Tuning a minibinder against a bacterial DUF3144 protein

The starting design is an 82-residue minibinder that lays its third helix across a bacterial DUF3144 domain-containing protein, with its first helix and terminal loops adding contacts. All structures and effects on binding described here come from computation, not from experiment.

Target sequence: MVKMTQDSISEDEVDVLYREMIDSFIDRANELSDQNSLENVGMALLFAASRFNAFVVSQHAENIDDYEKDIVKARDFFRSQYEEMLNENLEDYKKVYAKYHQFTRPQ

Starting design: VRRLTFRDLFELVKRVVRRYARAQRAAGRGGSINLDDLTEEEFRRLLAEVREEDEELDEEQIRAIYALFLRFRDLFAFFFLR

Folding the sequences together gives this model.
């Protein structure tokens, strides 16, 4: 009889694992911010995300013609996804601003 | 019992989404497939159809697969409905 282990992913763990990926990127951004402006690190993150997502879109296309057709849809999809995520995070920081306006790093 | 990674869960959701799209196209609804219409009951039924014989899933694993679908529904719609 096989014993259930920590490697069995539960419903709650899906969100935890996704959050851990996000936190890994934020941790790296915070490390870079020790030697670079927050503004430059933010722009570098944005570029890196756009480059990686473009790679993923290219991997779904079977040839250059399909990729060119996919570009228009990908542009719209990722722009709307980023807009939604940005708006949510700006609102989160607004909600806590009066209490914690002295944040020294992203959370 | 086989351990399922995050990638394994993602692959199972991908199979379900593609099976759903196939069923919608066969029913004449291929031009307006919307993953918001895919109920949990139908998701579970399709999951049972797309899993391999050696891919036994317990209830906790099924809930995790469905949670991942819900979390990333727009992503699956963008990449895997075609």
């Amino acid at each position: 009889m096989v014993k259930m282990t920590q490697d069995s992913i539960s419903e709650d763990e899906v969100d935890v694992l996704y959050r851990e990926m996000i936190d890994s990127f934020i941790d790296r951004a915070n490390e870079l911010s020790d030697q670079n402006s927050l503004e430059n690190v933010g722009m570098a993150l944005l570029f890196a995300a756009s480059r990686f997502n473009a790679f993923v879109v290219s991997q779904h296309a079977e040839n250059i013609d399909d990729y060119e057709k996919d570009i228009v849809k990908a542009r719209d999809f990722f722009r709307s996804q980023y807009e939604e995520m940005l708006n949510e995070n700006l609102e989160d920081y607004k909600k806590v601003y009066a209490k914690y306006h002295q944040f020294t790093r992203p959370q | 019992v086989r351990r399922l990674t995050f990638r394994d869960l993602f692959e199972l959701v991908k199979r379900v989404v593609r099976r759903y799209a196939r069923a919608q196209r066969a029913a004449g609804r291929g031009g307006s497939i919307n993953l918001d219409d895919l109920t949990e009951e139908e998701f579970r039924r399709l999951l049972a159809e797309v899993r391999e014989e050696d891919e036994e899933l317990d209830e906790e694993q099924i809930r995790a697969i469905y949670a991942l679908f819900l979390r990333f529904r727009d992503l699956f719609a963008f990449f895997f409905l075609r």

At one end of the interface, binder R3, L9, E60, R63, A64 and A67 meet the target's N-terminal loop and the start of the following helix, from D7 to E11. In the middle, binder F6, L68, R71 and F72 cover V14, L17 and Y18 of that target helix. At the other end, binder L75, F78, F79 and F80 rest on a largely hydrophobic helical patch formed by target V56, V57, H60, K73, A74, F77 and F78.

The first design, L68→M/R71→L/F80→Y, is predicted to improve binding. In helix 3, L71 lies against target Y18 as the arginine did, plausibly offering the ring a better nonpolar partner. M68 only grazes target V14, where the leucine was well seated, but binder F6 and A67 now reach that valine. In the C-terminal loop, Y80 keeps the contact with target H60. No one mutation can take the credit, and all three pass into the working design.

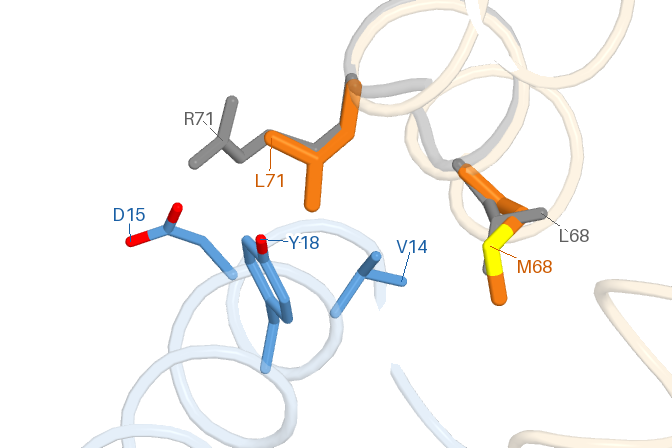
R71→L and L68→M beside target V14, D15 and Y18, with old side chains in gray, new ones in orange and target residues in blue. These views use one predicted model apiece and draw its polar contacts as dashes; the text follows the consensus of the predictions, so the two can differ.

N34→D/R82→Q is predicted to be harmless, with no real gain. Both are loop positions without a lasting target contact before or after, which probably explains why changing their charge matters so little. The working design stays as it is.

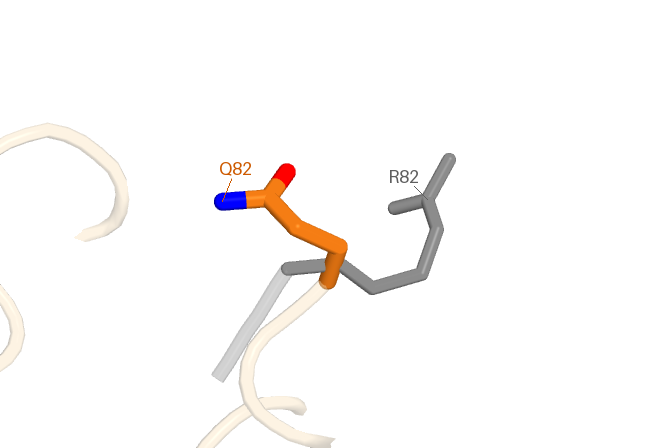
R82→Q, with no target residue near enough to be drawn.

With R2→E/L75→G, affinity is expected to fall sharply. R2, in the N-terminal loop, only brushes target S8, whereas L75 in helix 3 sits against target F77. The variant cannot be placed reliably, so its contacts are unknown. Glycine removes a nonpolar side chain and tends to destabilize helices, making it a reasonable suspect, although the charge reversal may contribute. Neither mutation is kept.

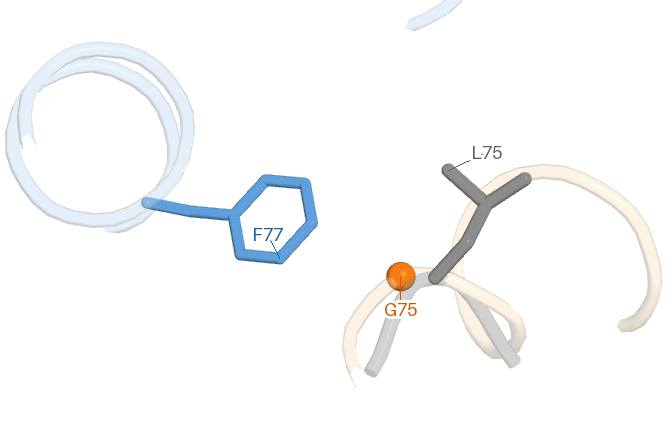
L75→G near target F77, with the variant laid onto the working design's pose.

L9→F/A67→L/F78→L is predicted to impair binding severely and is dropped. In the working design, L9 of helix 1 meets target I9, A67 meets target E11 and V14, and binder F78 spans target K73, A74 and F77. No dependable pose emerges for the variant. Crowding at the first two positions and loss of an aromatic face at the third are both plausible causes.

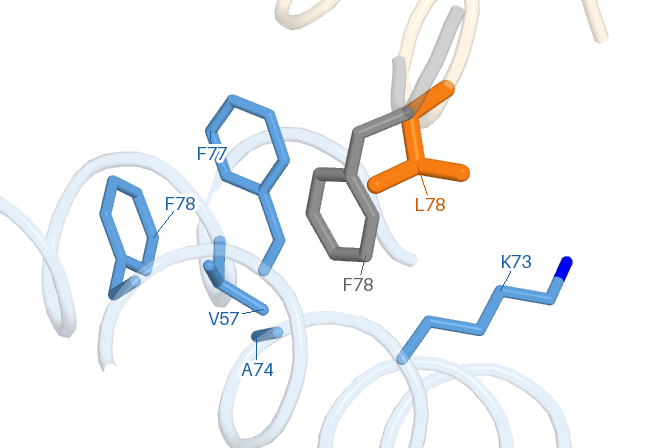
Binder F78→L among target V57, K73, A74, F77 and F78.

Q61→L/L71→A is expected to reduce affinity. In helix 3, Q61 hydrogen-bonds to target S8; leucine cannot, and merely skims target Q6, S8 and I9. A71 loses the contact with target Y18. Elsewhere, M68 takes over from A67 against target V14, and binder R82 gains a hydrogen bond to the backbone of target H60. These shifts apparently do not repay the losses, and the working design stands.

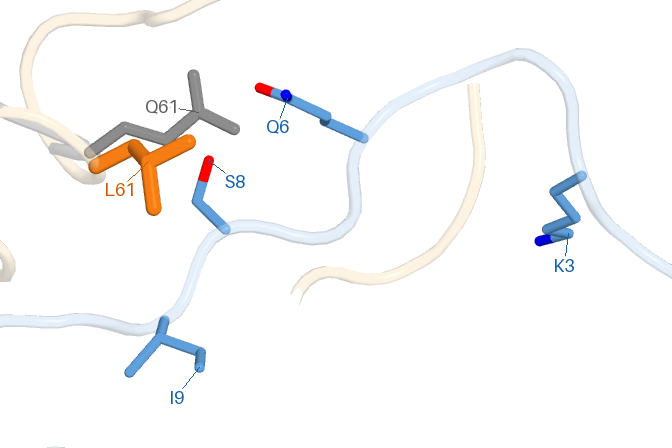
Q61→L beside target K3, Q6, S8 and I9.

The combination R3→G/E60→K/R82→Q is predicted to be helpful and is carried forward. Loop residue 3 gives up a salt bridge with target D7, leaving only light contact with D7 and S8. In helix 3, K60 reaches target S8 as well as S10, which the glutamate already touched. Lysine may better suit this acidic stretch of the target, and glycine may let the binder's loop settle differently. Position 82 still has no stable partner.

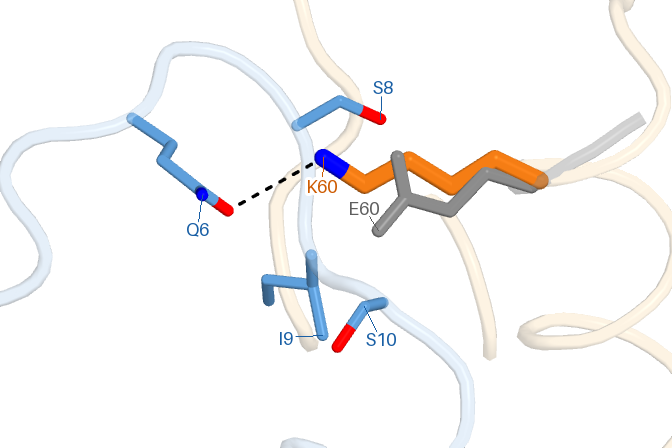
E60→K beside target Q6, S8, I9 and S10.

Q61→E/D74→P is expected to enhance affinity. E61 preserves the hydrogen bond to target S8 and also packs against it. Farther along helix 3, D74 sits near the like charge of target E84, while proline makes glancing contact with target F77 and Q81. Relief of that repulsion may outweigh proline's usual cost in a helix, though the two mutations are not separated. Both join the working design.

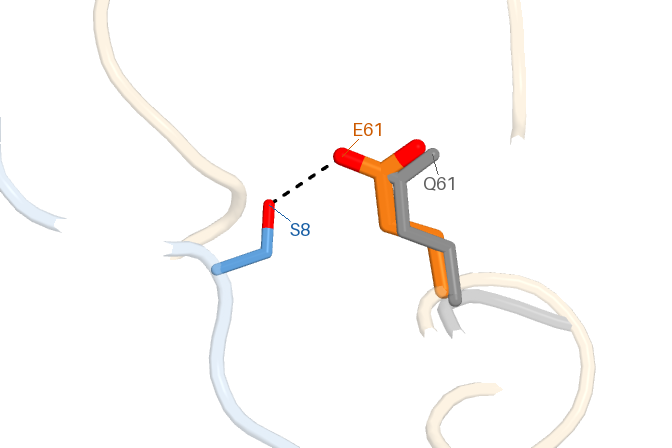
Q61→E next to target S8.

R51→K/R73→Q/L75→V leaves predicted binding about the same and is not adopted. Loop position 51 and helix 3 position 73 engage the target in neither form. L75 by now only grazes target F77, and valine does likewise. Binder P74 settles more closely on that ring, without evident benefit.

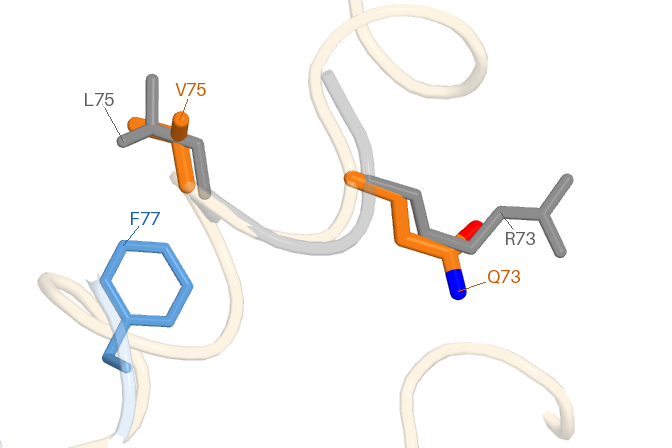
L75→V and R73→Q, shown with target F77.

In helix 1, L9→V/V13→A is predicted to improve binding, and it becomes the working design. V9 retains the contact with target I9, and position 13 has no persistent target contact either way. Binder M68 now packs against target V14 in place of A67. Smaller side chains may let the helices seat differently, but the contacts offer no clear explanation.

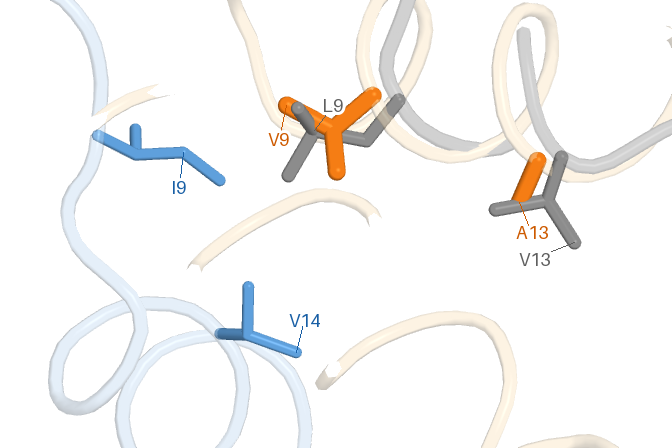
L9→V and V13→A, shown with target I9 and V14.

F6→L/K60→E is predicted to be very harmful. F6 in helix 1 spans target I9, V14, L17 and Y18, whereas leucine reaches only V14 and L17. E60 stays on target S10 but loses the lysine's packing and backbone hydrogen bond at target S8. Binder V9 and A67 also lose their contacts with target I9 and E11, respectively. Either the smaller hydrophobic surface or the reversed charge could be responsible, and both mutations are discarded.

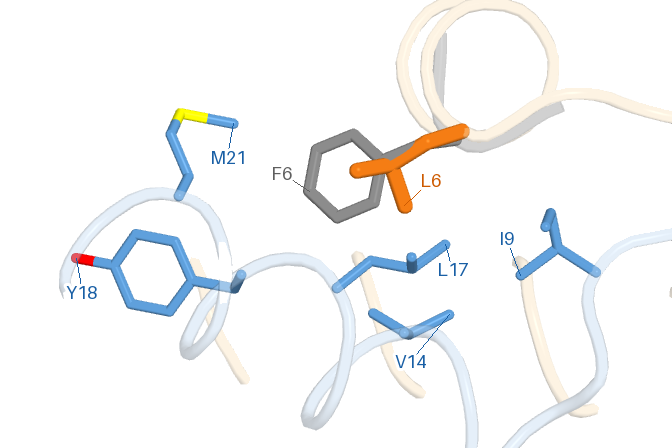
F6→L among target I9, V14, L17, Y18 and M21.

For R7→K/R18→K/L75→V, little change in affinity is expected. The two helix 1 mutations preserve charge at positions that do not engage the target, and V75 brushes target F77 much as leucine does. The working design is unchanged.

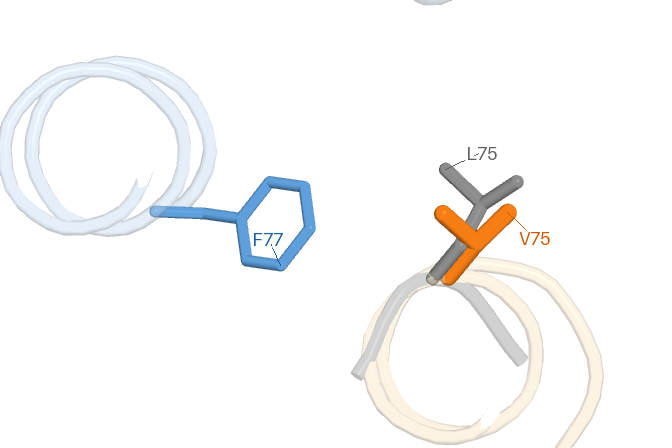
L75→V beside target F77.

L75→K/Y80→F is expected to reduce affinity greatly and is set aside. Beforehand, L75 lies at the edge of target F77 and Y80 rests on target H60; afterward, the binder has no trustworthy placement. Since phenylalanine at 80 contacts H60 in the starting design, suspicion falls more on putting a charged lysine beside the hydrophobic patch.

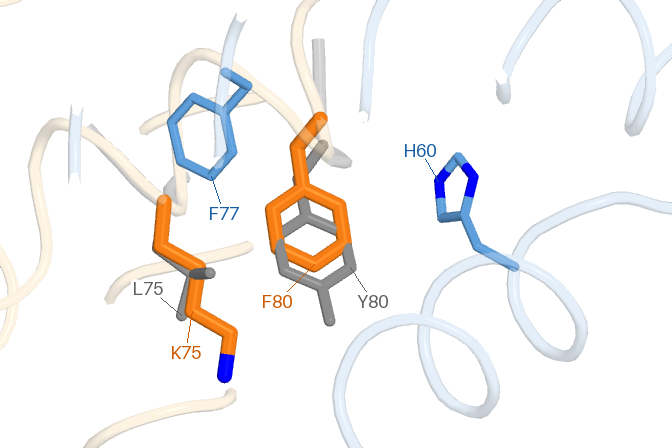
Y80→F and L75→K, shown with target H60 and F77.

The helix 3 pair A64→N/P74→Y is predicted to impair binding badly. A64 fits against target S10, and P74 lightly touches target F77 and Q81. Both replacements are larger and might crowd the interface, but the variant's pose is too uncertain to confirm this. Neither is retained.

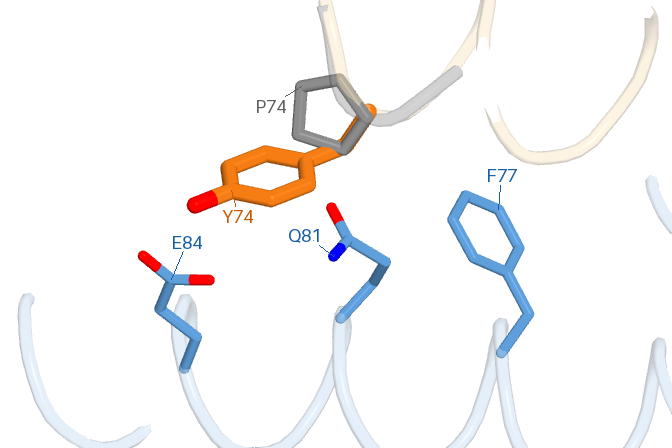
P74→Y near target F77, Q81 and E84, with the variant laid onto the working design's pose.

G3→R/A21→R/L71→R is predicted to be harmful and is not kept. G3 makes a backbone-to-backbone hydrogen bond with target Q6; R3 also bonds to that backbone and packs against target Q6 and D7. R71 stays on target Y18 and adds a salt bridge with target D15, while position 21 in helix 1 remains uninvolved. The added contacts do not explain the loss. The cost of stripping water from arginine, or reduced loop flexibility, may exceed what they return.

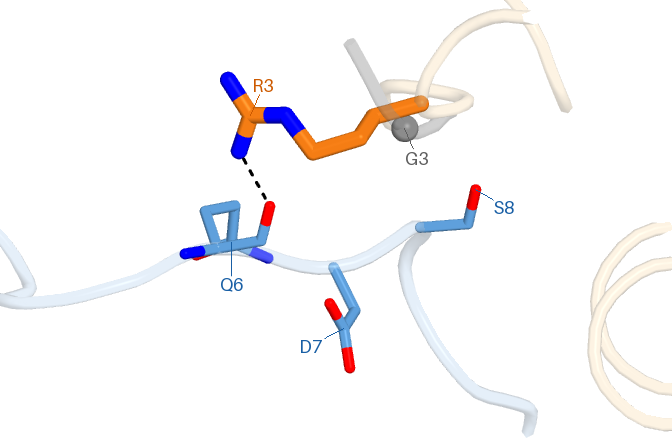
G3→R beside target Q6, D7 and S8.

K60→E/P74→D/Y80→F, which restores starting residues, is expected to reduce affinity. E60 loses target S8, although it keeps S10 and gains a hydrogen bond to the backbone of target E11. D74 again approaches target E84, and binder A67 loses its packing on target E11. F80 meets target H60 as tyrosine does, so the two added negative charges seem the likelier cause. The working design is retained.

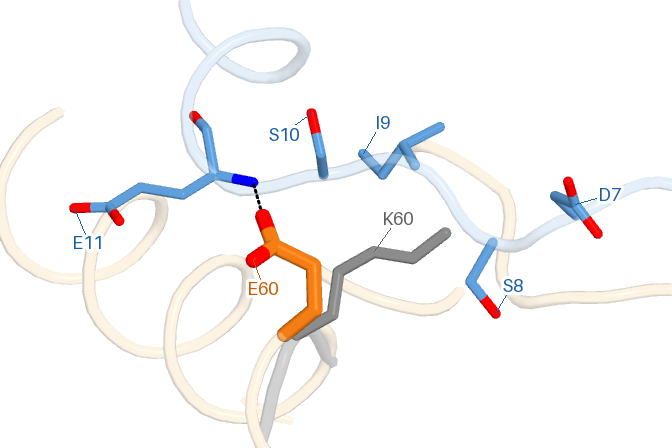
K60→E beside target D7, S8, I9, S10 and E11.

A23→R/L75→V is predicted to be essentially neutral and is not taken up. Position 23 in helix 1 has no regular target partner as either residue. V75, like leucine, skims target F77, and binder P74 gains packing against target Q81 to little effect.

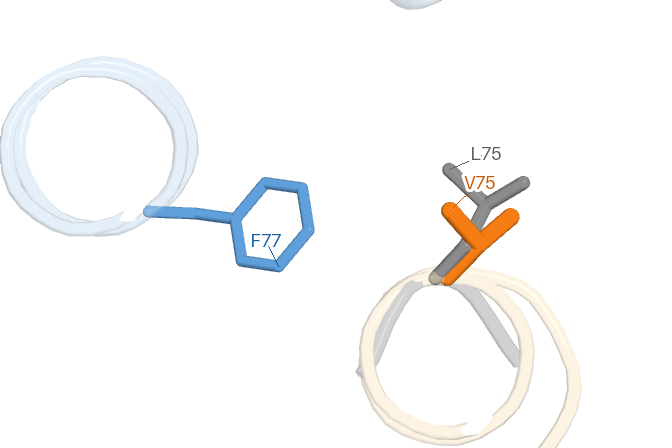
L75→V near target F77.

The best design overall is therefore the one reached with L9→V/V13→A. It carries R3→G/L9→V/V13→A/E60→K/Q61→E/L68→M/R71→L/D74→P/F80→Y/R82→Q, has a confidently modelled interface, and is predicted to bind far better than the start.

Final design: VRGLTFRDVFELAKRVVRRYARAQRAAGRGGSINLDDLTEEEFRRLLAEVREEDEELDEKEIRAIYAMFLLFRPLFAFFYLQ

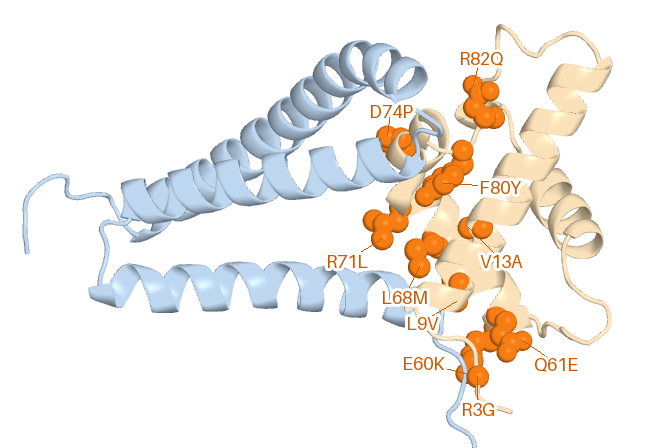
The final complex, with the target in pale blue, the binder in pale orange and side chains that differ from the start as orange spheres.

The predictions favor a binder that follows the target's N-terminal loop with polar contacts and covers its helices with nonpolar ones. Along the loop, the backbones of binder G3 and L4 hydrogen-bond to target Q6, S8 and I9, while K60 and E61 hold target S8 and R63 pairs with target E11. Compact residues at binder positions 9, 64 and 67 appear to suit this region. In the middle, the preferred arrangement has aromatic F6 spanning the target's hydrophobic face, M68 on target V14, and L71 and F72 on target Y18. At the far end, the rings of binder F78, F79 and Y80 cover the patch around target V57, H60 and F77, and position 75 accepts either leucine or valine.

Because the mutations come in groups, most single-position preferences remain inferences. With that caution, the predictions favor avoiding acidic residues at binder positions 60 and 74, glycine or lysine at 75, alanine or arginine at 71, extra bulk at 9, 64 and 67, and loss of the hydrogen bond at 61 or the rings at 6 and 78.